# Substitutions in an antibody Fv against a bacterial alpha-1,6-glucosidase domain-containing protein

The target sequence, from a bacterial alpha-1,6-glucosidase domain-containing protein: NANIKPAPADIAYARDTFRDLLAIRSSSTLFRLRTAEDIKQRLRFFNTGPSQVPTVIAAHIDGKGYAGARFKSITYLINVDKVAQRITVDEEKGRNYQLHPVHTRMTAGDKRVASEAKYDKTTGTYVIPARSAVVFVEN

The starting Fv: VH: QVQLKESGPGLVAPSQSLSITCTVSGFSLTDVYVSWIRQPPGKGLEWLGVIFLLGHGQYNSAFLSRLSISKDNSKSQVFLKMNSLQTDDTAIYYCVRMKDDRHDVWGAGTTVTVSS VL: DVLMTQTPLSLPVSLGDQASISCRSSQSLQDFEGTNFLEWYLQKPGQSPQLLIYKASNRASGVPDRFSGSGSGTDFTLKINRVEAEDLGLYYCFQNLQPPLTFGGGTKLEIK

Backbone model:
Amino acid sequence: NANIKPAPADIAYARDTFRDLLAIRSSSTLFRLRTAEDIKQRLRFFNTGPSQVPTVIAAHIDGKGYAGARFKSITYLINVDKVAQRITVDEEKGRNYQLHPVHTRMTAGDKRVASEAKYDKTTGTYVIPARSAVVFVEN
Amino acid sequence: QVQLKESGPGLVAPSQSLSITCTVSGFSLTDVYVSWIRQPPGKGLEWLGVIFLLGHGQYNSAFLSRLSISKDNSKSQVFLKMNSLQTDDTAIYYCVRMKDDRHDVWGAGTTVTVSS
Amino acid sequence: DVLMTQTPLSLPVSLGDQASISCRSSQSLQDFEGTNFLEWYLQKPGQSPQLLIYKASNRASGVPDRFSGSGSGTDFTLKINRVEAEDLGLYYCFQNLQPPLTFGGGTKLEIK
């Protein structure tokens, strides 16, 4: 039934977005921390208090000295809201972040990330598109 | 038959804007990306940017402030607009289909000369 | 930006010779799955470029089997087994992985 069948662009978006998440996960062992101790020492969630933006998950993973990390650190953000969200995290000031290469490649499933996701190192502020998962990395 | 055809102004004065229309046939713009690529006289090829399935564009940073790519799927047309032309923007401009991760079909190109 | 360096710039041949063109990239063109996003094009005089090879080693539809591509990562080669007159022109390599997408400087295949 054509009326309920996803358009070809929607199918490609879903496939390519899923492939991108798998590629990001494979790019670094920081997405596969082996022990509870590693998690306690390296993973830190933000946006968790009474003033949180309830539709955003934001987390930092410290990669220094971790085998297979490939990055000094990462911060990932997931925005489930239907509007873009802005999150300011004071302790994220001053990082030398770039978007994960998967977000900027021609094969990226979510084309919005390369142009719309932002990180301002002066303020520690992230802008995350609606309904997106975004990963920043420091090499 | 899969075909892309560029239609542009030919001659443009410096500081003016360029508008080129790429009309496609034999395939749907909802299924493919389209890149714009140019070739200055006697020089190599230079990628300008791309328009993706859902209408987002991505641009070569050397042209980012001057370029806009858009499309109308129902008219089978892709549009290139470039502002503030200089004489070194003289080139053949191509629209190129990108399907299955490859630039597989090129238009014949349209020559744009920037001269007073 | 990913710099693409082609050698040689000019390659004179006799018909029937084997020709070999090299392309190097300043960064790996291989994604995490092992796919190499490298394309080869031929531009005959007065014509637009035409795709010969995609993903480093796959011949595009209609391209004769005397053309073959090889290589991975940062080093790629296009070979033409027995050059014919219709093969003369400008050859370009092109990386299709990381914007801005970039071309090599070109190699002119011409009769000696």

The site centres on a target loop carrying R105, M106, T107, K111 and R112, beside helical residues including A23 and T104. The heavy chain meets K111 and R112, the light chain covers A23 and T104 through T107, and both touch M106. Numbering is sequential along each chain.

All structures and binding effects here are computed with a model, and none is measured. Each round modifies the parent sequence, meaning the best design so far.

## Round 1: light-chain L to F at positions 97 and 101

With light-chain L to F at both 97 and 101, the complex is predicted to be far less stable. In the parent sequence, L97 lies against target R105 and shares a backbone hydrogen bond with M106, which L101 also touches. The variant cannot be placed reliably, so crowding by either ring is only a guess.

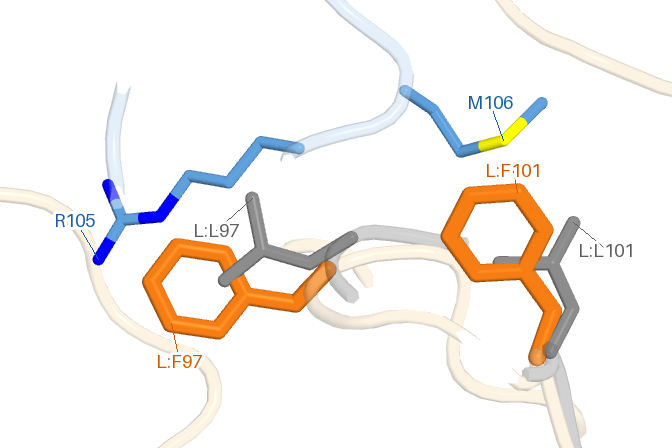
Light-chain L to F at 97 and 101, overlaid on the parent pose, with old side chains gray, new ones orange, and target R105 and M106 blue. Each close-up shows one of several predicted models, with close polar atoms joined by dashes; only those that persist from model to model count as bonds in the text.

## Round 2: light-chain D to S at position 31 and N to G at position 96

Consider light-chain S31 together with G96. Predicted binding hardly changes, and the parent sequence stays. Before and after, position 31 only grazes target R105, and position 96 target M106. Light-chain E33 gains a salt bridge to R105, without apparent net benefit.

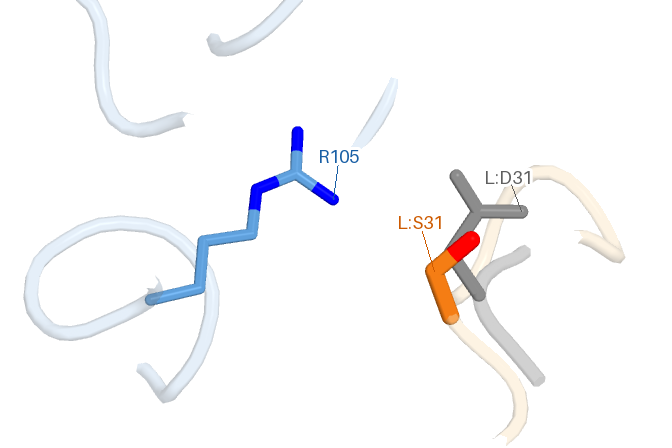
Light-chain D to S at position 31, with target R105.

## Round 3: heavy-chain H to I at position 56

Compared with the parent sequence, the Fv carrying heavy-chain I56 gains predicted affinity, and the substitution is kept. Histidine and isoleucine both rest against target K111 and R112. Isoleucine may better suit the aliphatic stems of those side chains, though the unchanged contacts cannot establish that.

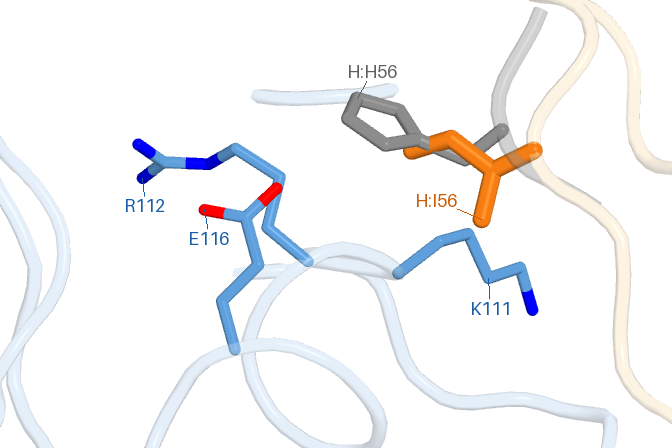
Heavy-chain H to I at position 56, with target K111, R112 and E116.

## Round 4: light-chain L to M at position 97

If the light chain acquires M97, the modelled complex is far less stable. Leucine's contacts with target R105 and M106 give way to an uncertain pose. Methionine is also hydrophobic, which suggests that leucine's branched shape matters.

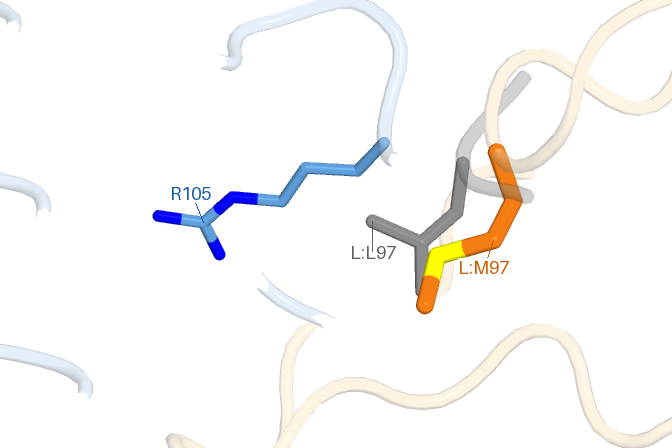
Light-chain L to M at position 97, with target R105.

## Round 5: light-chain L to R at position 97

Take arginine at light-chain position 97. It is predicted to hurt binding badly, and no dependable pose emerges. A positive charge where leucine meets target R105 could be repelled, but neutral methionine also fares poorly, so losing leucine's fit is the simpler inference.

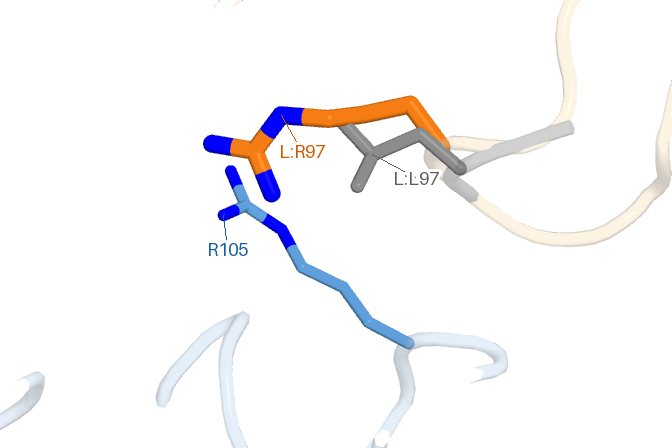
Light-chain L to R at position 97, overlaid on the parent pose, with target R105.

## Round 6: light-chain D to N at position 31

Relative to the parent sequence, light-chain N31 brings a large loss of predicted affinity. D31 only brushes target R105, yet the variant has no reliable placement. Lost charge is an insufficient explanation, since serine is tolerated in the round 2 pair. The contacts do not account for this result.

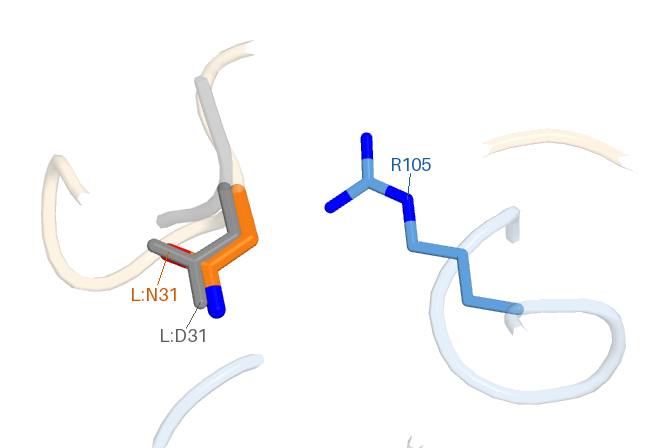
Light-chain D to N at position 31, overlaid on the parent pose, with target R105.

## Round 7: heavy-chain Q to N at position 58 and light-chain L to K at position 97

Given heavy-chain N58 and light-chain K97, the complex is expected to be much less stable. Q58 merely skims target T104, M106 and A114, whereas L97 engages R105 and M106. The new pose is unresolved. Earlier rounds cast suspicion on losing leucine, but this pair does not separate the effects.

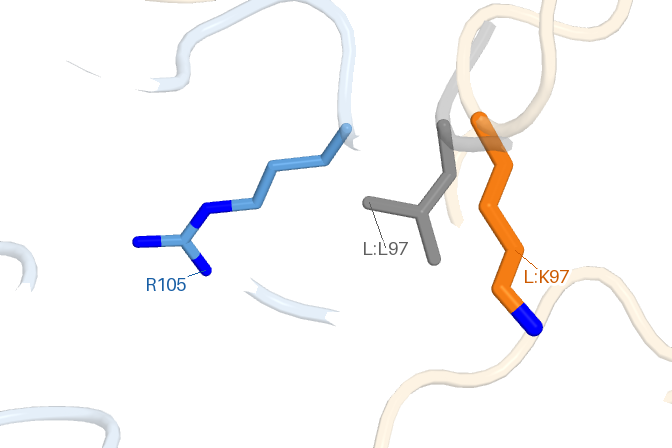
Light-chain L to K at position 97, with target R105.

## Round 8: light-chain L to Y at position 97 and L to F at position 101

Now consider light-chain Y97 with F101. The pair sharply weakens predicted binding. Aromatic rings replace the leucines that meet target R105 and M106, and no trustworthy pose remains. As in round 1, excess bulk is a plausible cause.

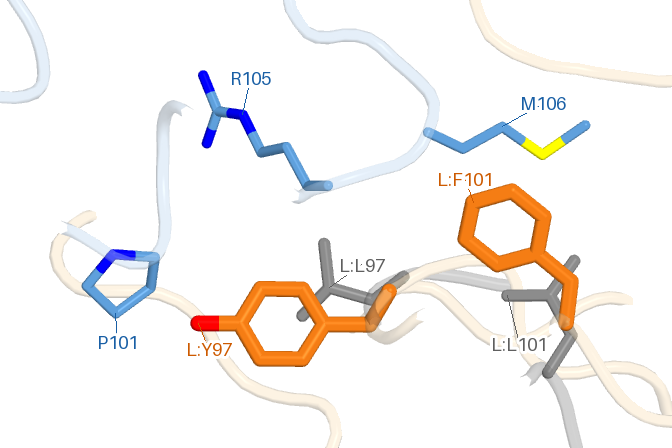
Light-chain L to Y at 97 and L to F at 101, with target P101, R105 and M106.

## Round 9: light-chain Q to R at position 98

Against the parent sequence, the Fv with light-chain R98 shows a large drop in computed affinity. Q98 hydrogen-bonds to target T104, while the variant cannot be positioned with confidence. Arginine may disrupt that bond or bring unwelcome positive charge near target R105.

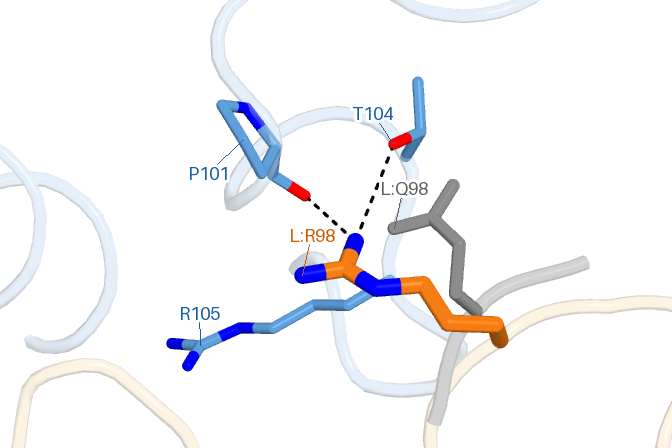
Light-chain Q to R at position 98, with target P101, T104 and R105.

## Round 10: light-chain F to E at position 32

If the light chain acquires E32, the complex is predicted to be far more stable, and this becomes the parent sequence. Going into this round, F32 lies against target A23, S27, H100 and V102. Glutamate keeps the A23 contact and forms a salt bridge with target R105. Pairing that charge appears to be worth more than the ring's broader packing.

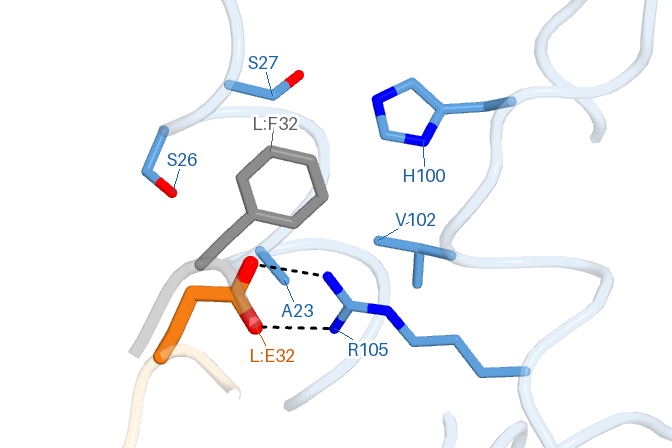
Light-chain F to E at position 32, with target A23, S26, S27, H100, V102 and R105.

## Round 11: light-chain N to V at position 96

Turn to valine at light-chain position 96. It leaves predicted binding about the same and is not kept. Like asparagine and glycine, it makes only glancing contact with target M106, so this side chain probably contributes little.

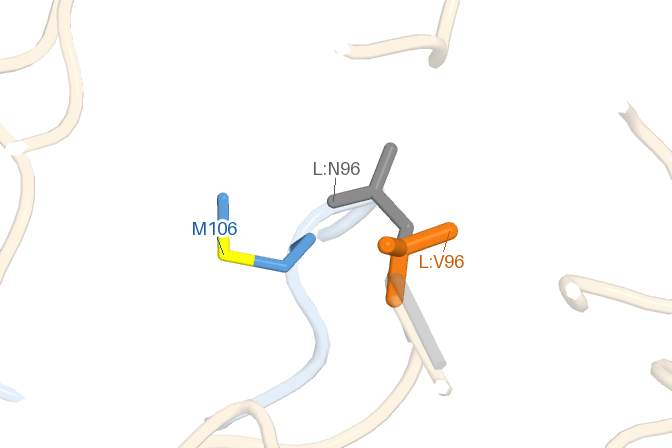
Light-chain N to V at position 96, with target M106.

## Round 12: light-chain F to Y at position 37

Beside the parent sequence, the Fv carrying light-chain Y37 shows essentially unchanged predicted affinity. Either ring sits against target T107, and the added hydroxyl offers no evident advantage. F37 stays.

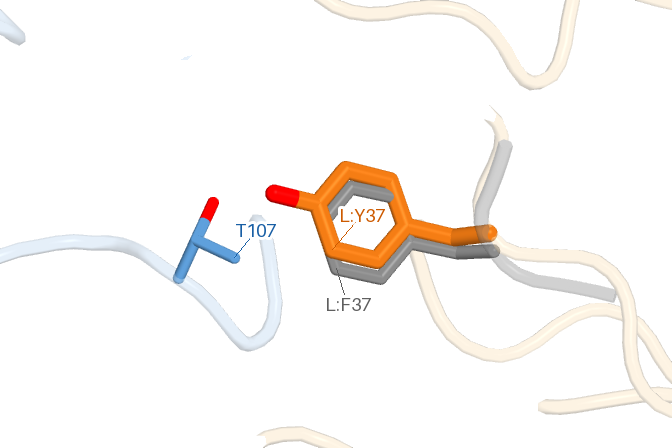
Light-chain F to Y at position 37, with target T107.

## Round 13: heavy-chain F to L at position 52 and G to L at position 57

With leucine at heavy-chain positions 52 and 57, the modelled complex is far less stable. F52 spans target M106 and K111, but L52 reaches only K111. Position 57 still scarcely meets target S115. Heavy-chain V50 also loses M106, and heavy-chain Q58 loses its hydrogen bond to the target T104 backbone. Either removing the ring or restricting a flexible glycine could unsettle this binder loop.

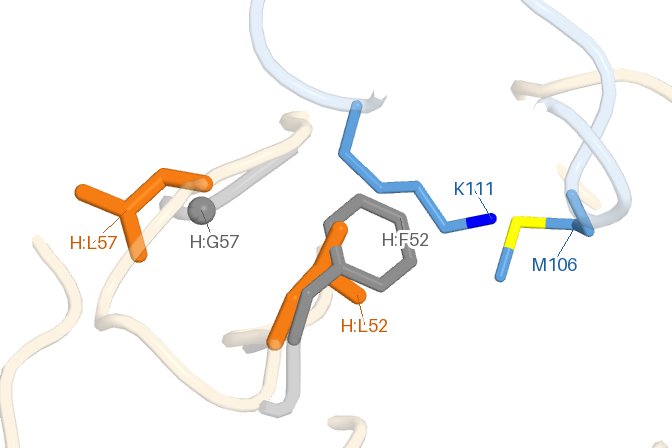
Heavy-chain F to L at 52 and G to L at 57, with target M106 and K111.

## Round 14: heavy-chain M to Y at position 98 and light-chain P to I at position 99

Take heavy-chain Y98 together with light-chain I99. They help predicted binding, and both enter the parent sequence. Tyrosine keeps methionine's contact with target M106. Isoleucine also retains M106, while trading proline's R105 contact for a backbone-to-backbone hydrogen bond with target T104. Unlike proline, it has a backbone NH to donate.

Next door, light-chain Q98 gains packing against target P101 and hydrogen bonds to the P101 and T104 backbones, while heavy-chain Q58 loses its T104 bond. This rearranged network may explain the gain, but neither substitution is tested alone.

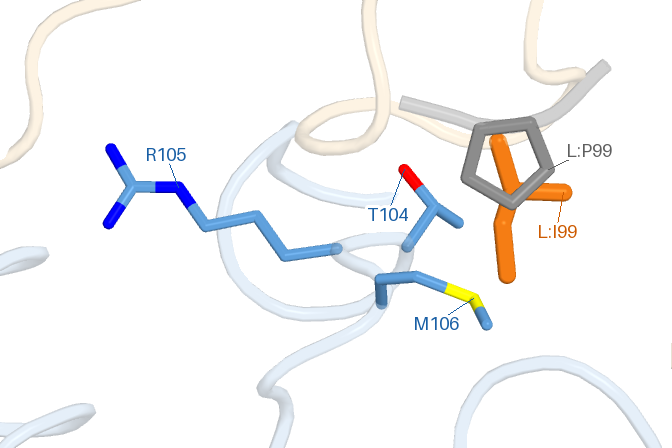
Light-chain P to I at position 99, with target T104, R105 and M106.

## Round 15: heavy-chain F to E at position 52 and I to W at position 56

Compared with the parent sequence, the Fv bearing heavy-chain E52 and W56 loses predicted affinity. Position 52 keeps target K111 but releases M106. Tryptophan retains K111 and R112 and adds target Y13, while heavy-chain L53 reaches target A9 and L54 reaches both A9 and Y13. However, light-chain F37 loses T107, and light-chain Q98 loses its bond to the T104 backbone. The peripheral gains seem not to repay the central losses.

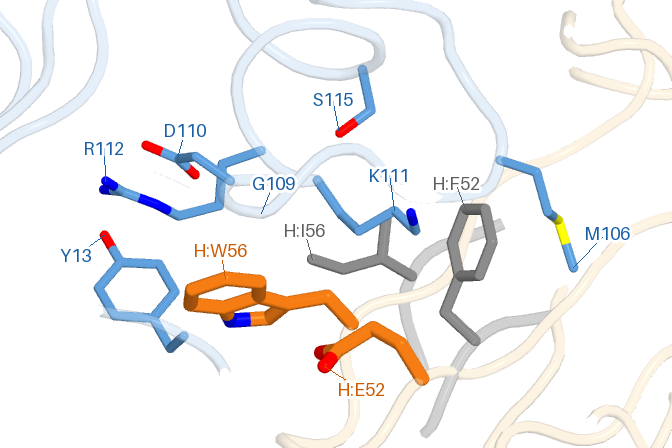
Heavy-chain F to E at 52 and I to W at 56, with target Y13, M106, G109, D110, K111, R112 and S115.

## Round 16: heavy-chain Y to M at position 33 and I to F at position 56

Should the heavy chain acquire M33 and F56, the complex is expected to be less stable. Y33 and I56 both lean on target K111, and neither replacement does: methionine just brushes M106, and phenylalanine keeps only R112. Heavy-chain F52 also loses target M106. Thinner packing is a likely cause, though blame cannot be divided between the substitutions.

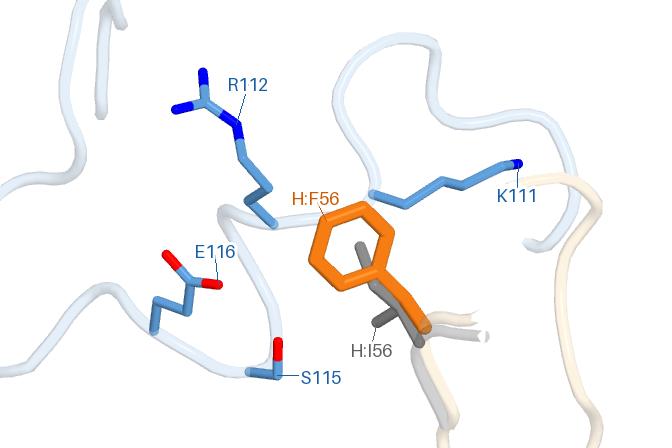
Heavy-chain I to F at position 56, with target K111, R112, S115 and E116.

## Round 17: light-chain F to Y at position 37 and L to F at position 101

Consider light-chain Y37 with F101. Predicted binding suffers greatly, and the parent sequence stands. The positions still touch target T107 and M106 respectively, so the contacts offer no explanation. Since Y37 alone is neutral on the earlier parent in round 12, F101 is the likelier cause.

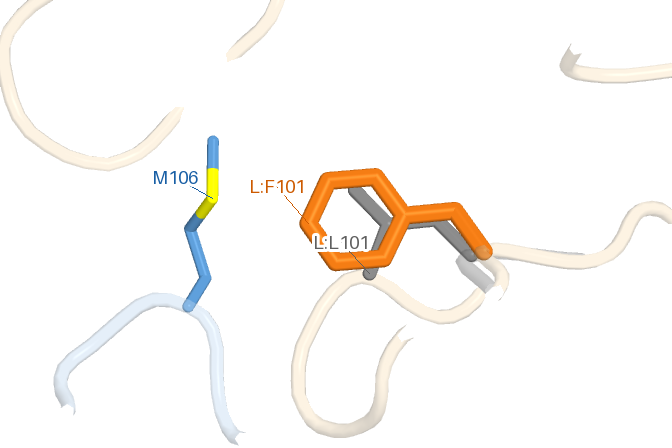
Light-chain L to F at position 101, with target M106.

## The resulting design and what the target wants

The best design overall: VH: QVQLKESGPGLVAPSQSLSITCTVSGFSLTDVYVSWIRQPPGKGLEWLGVIFLLGIGQYNSAFLSRLSISKDNSKSQVFLKMNSLQTDDTAIYYCVRYKDDRHDVWGAGTTVTVSS VL: DVLMTQTPLSLPVSLGDQASISCRSSQSLQDEEGTNFLEWYLQKPGQSPQLLIYKASNRASGVPDRFSGSGSGTDFTLKINRVEAEDLGLYYCFQNLQIPLTFGGGTKLEIK

It carries heavy-chain H to I at position 56 and M to Y at position 98, plus light-chain F to E at position 32 and P to I at position 99. It is predicted to bind far better than the starting Fv, with a confidently modelled interface.

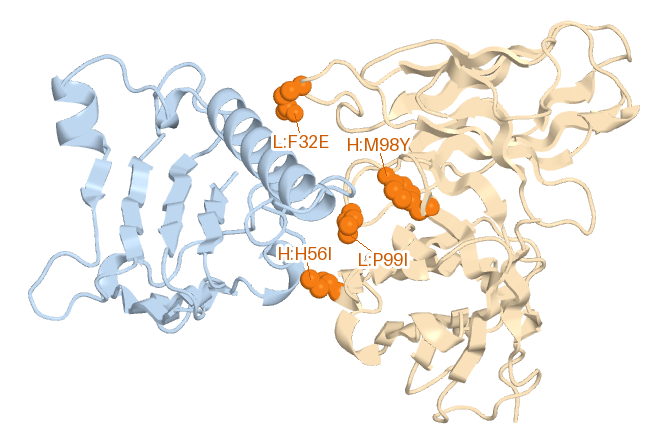
The whole final complex, target pale blue and binder pale orange, with side chains that differ from the start as orange spheres.

The predictions favor hydrophobic packing around target M106, supplied by heavy-chain V50, F52 and Y98 and light-chain I99 and L101. At target R105, they favor an acidic partner at light-chain 32 and leucine at light-chain 97. Hydrogen bonds from light-chain Q98 and the I99 backbone hold target T104, with Q98 also reaching P101, although the benefit of I99 is seen only alongside heavy-chain Y98.

Target K111 appears best served by the rings of heavy-chain Y33 and F52, with aliphatic heavy-chain I56 extending to R112. Target T107 accepts phenylalanine or tyrosine at light-chain 37, and light-chain 96 seems permissive.

The predictions argue against replacing light-chain L97, against asparagine at light-chain 31 or arginine at light-chain 98, and probably against phenylalanine at light-chain 101. They also disfavor giving up packing on target M106 or K111, and new contacts at the edge of the site should not be counted on to compensate.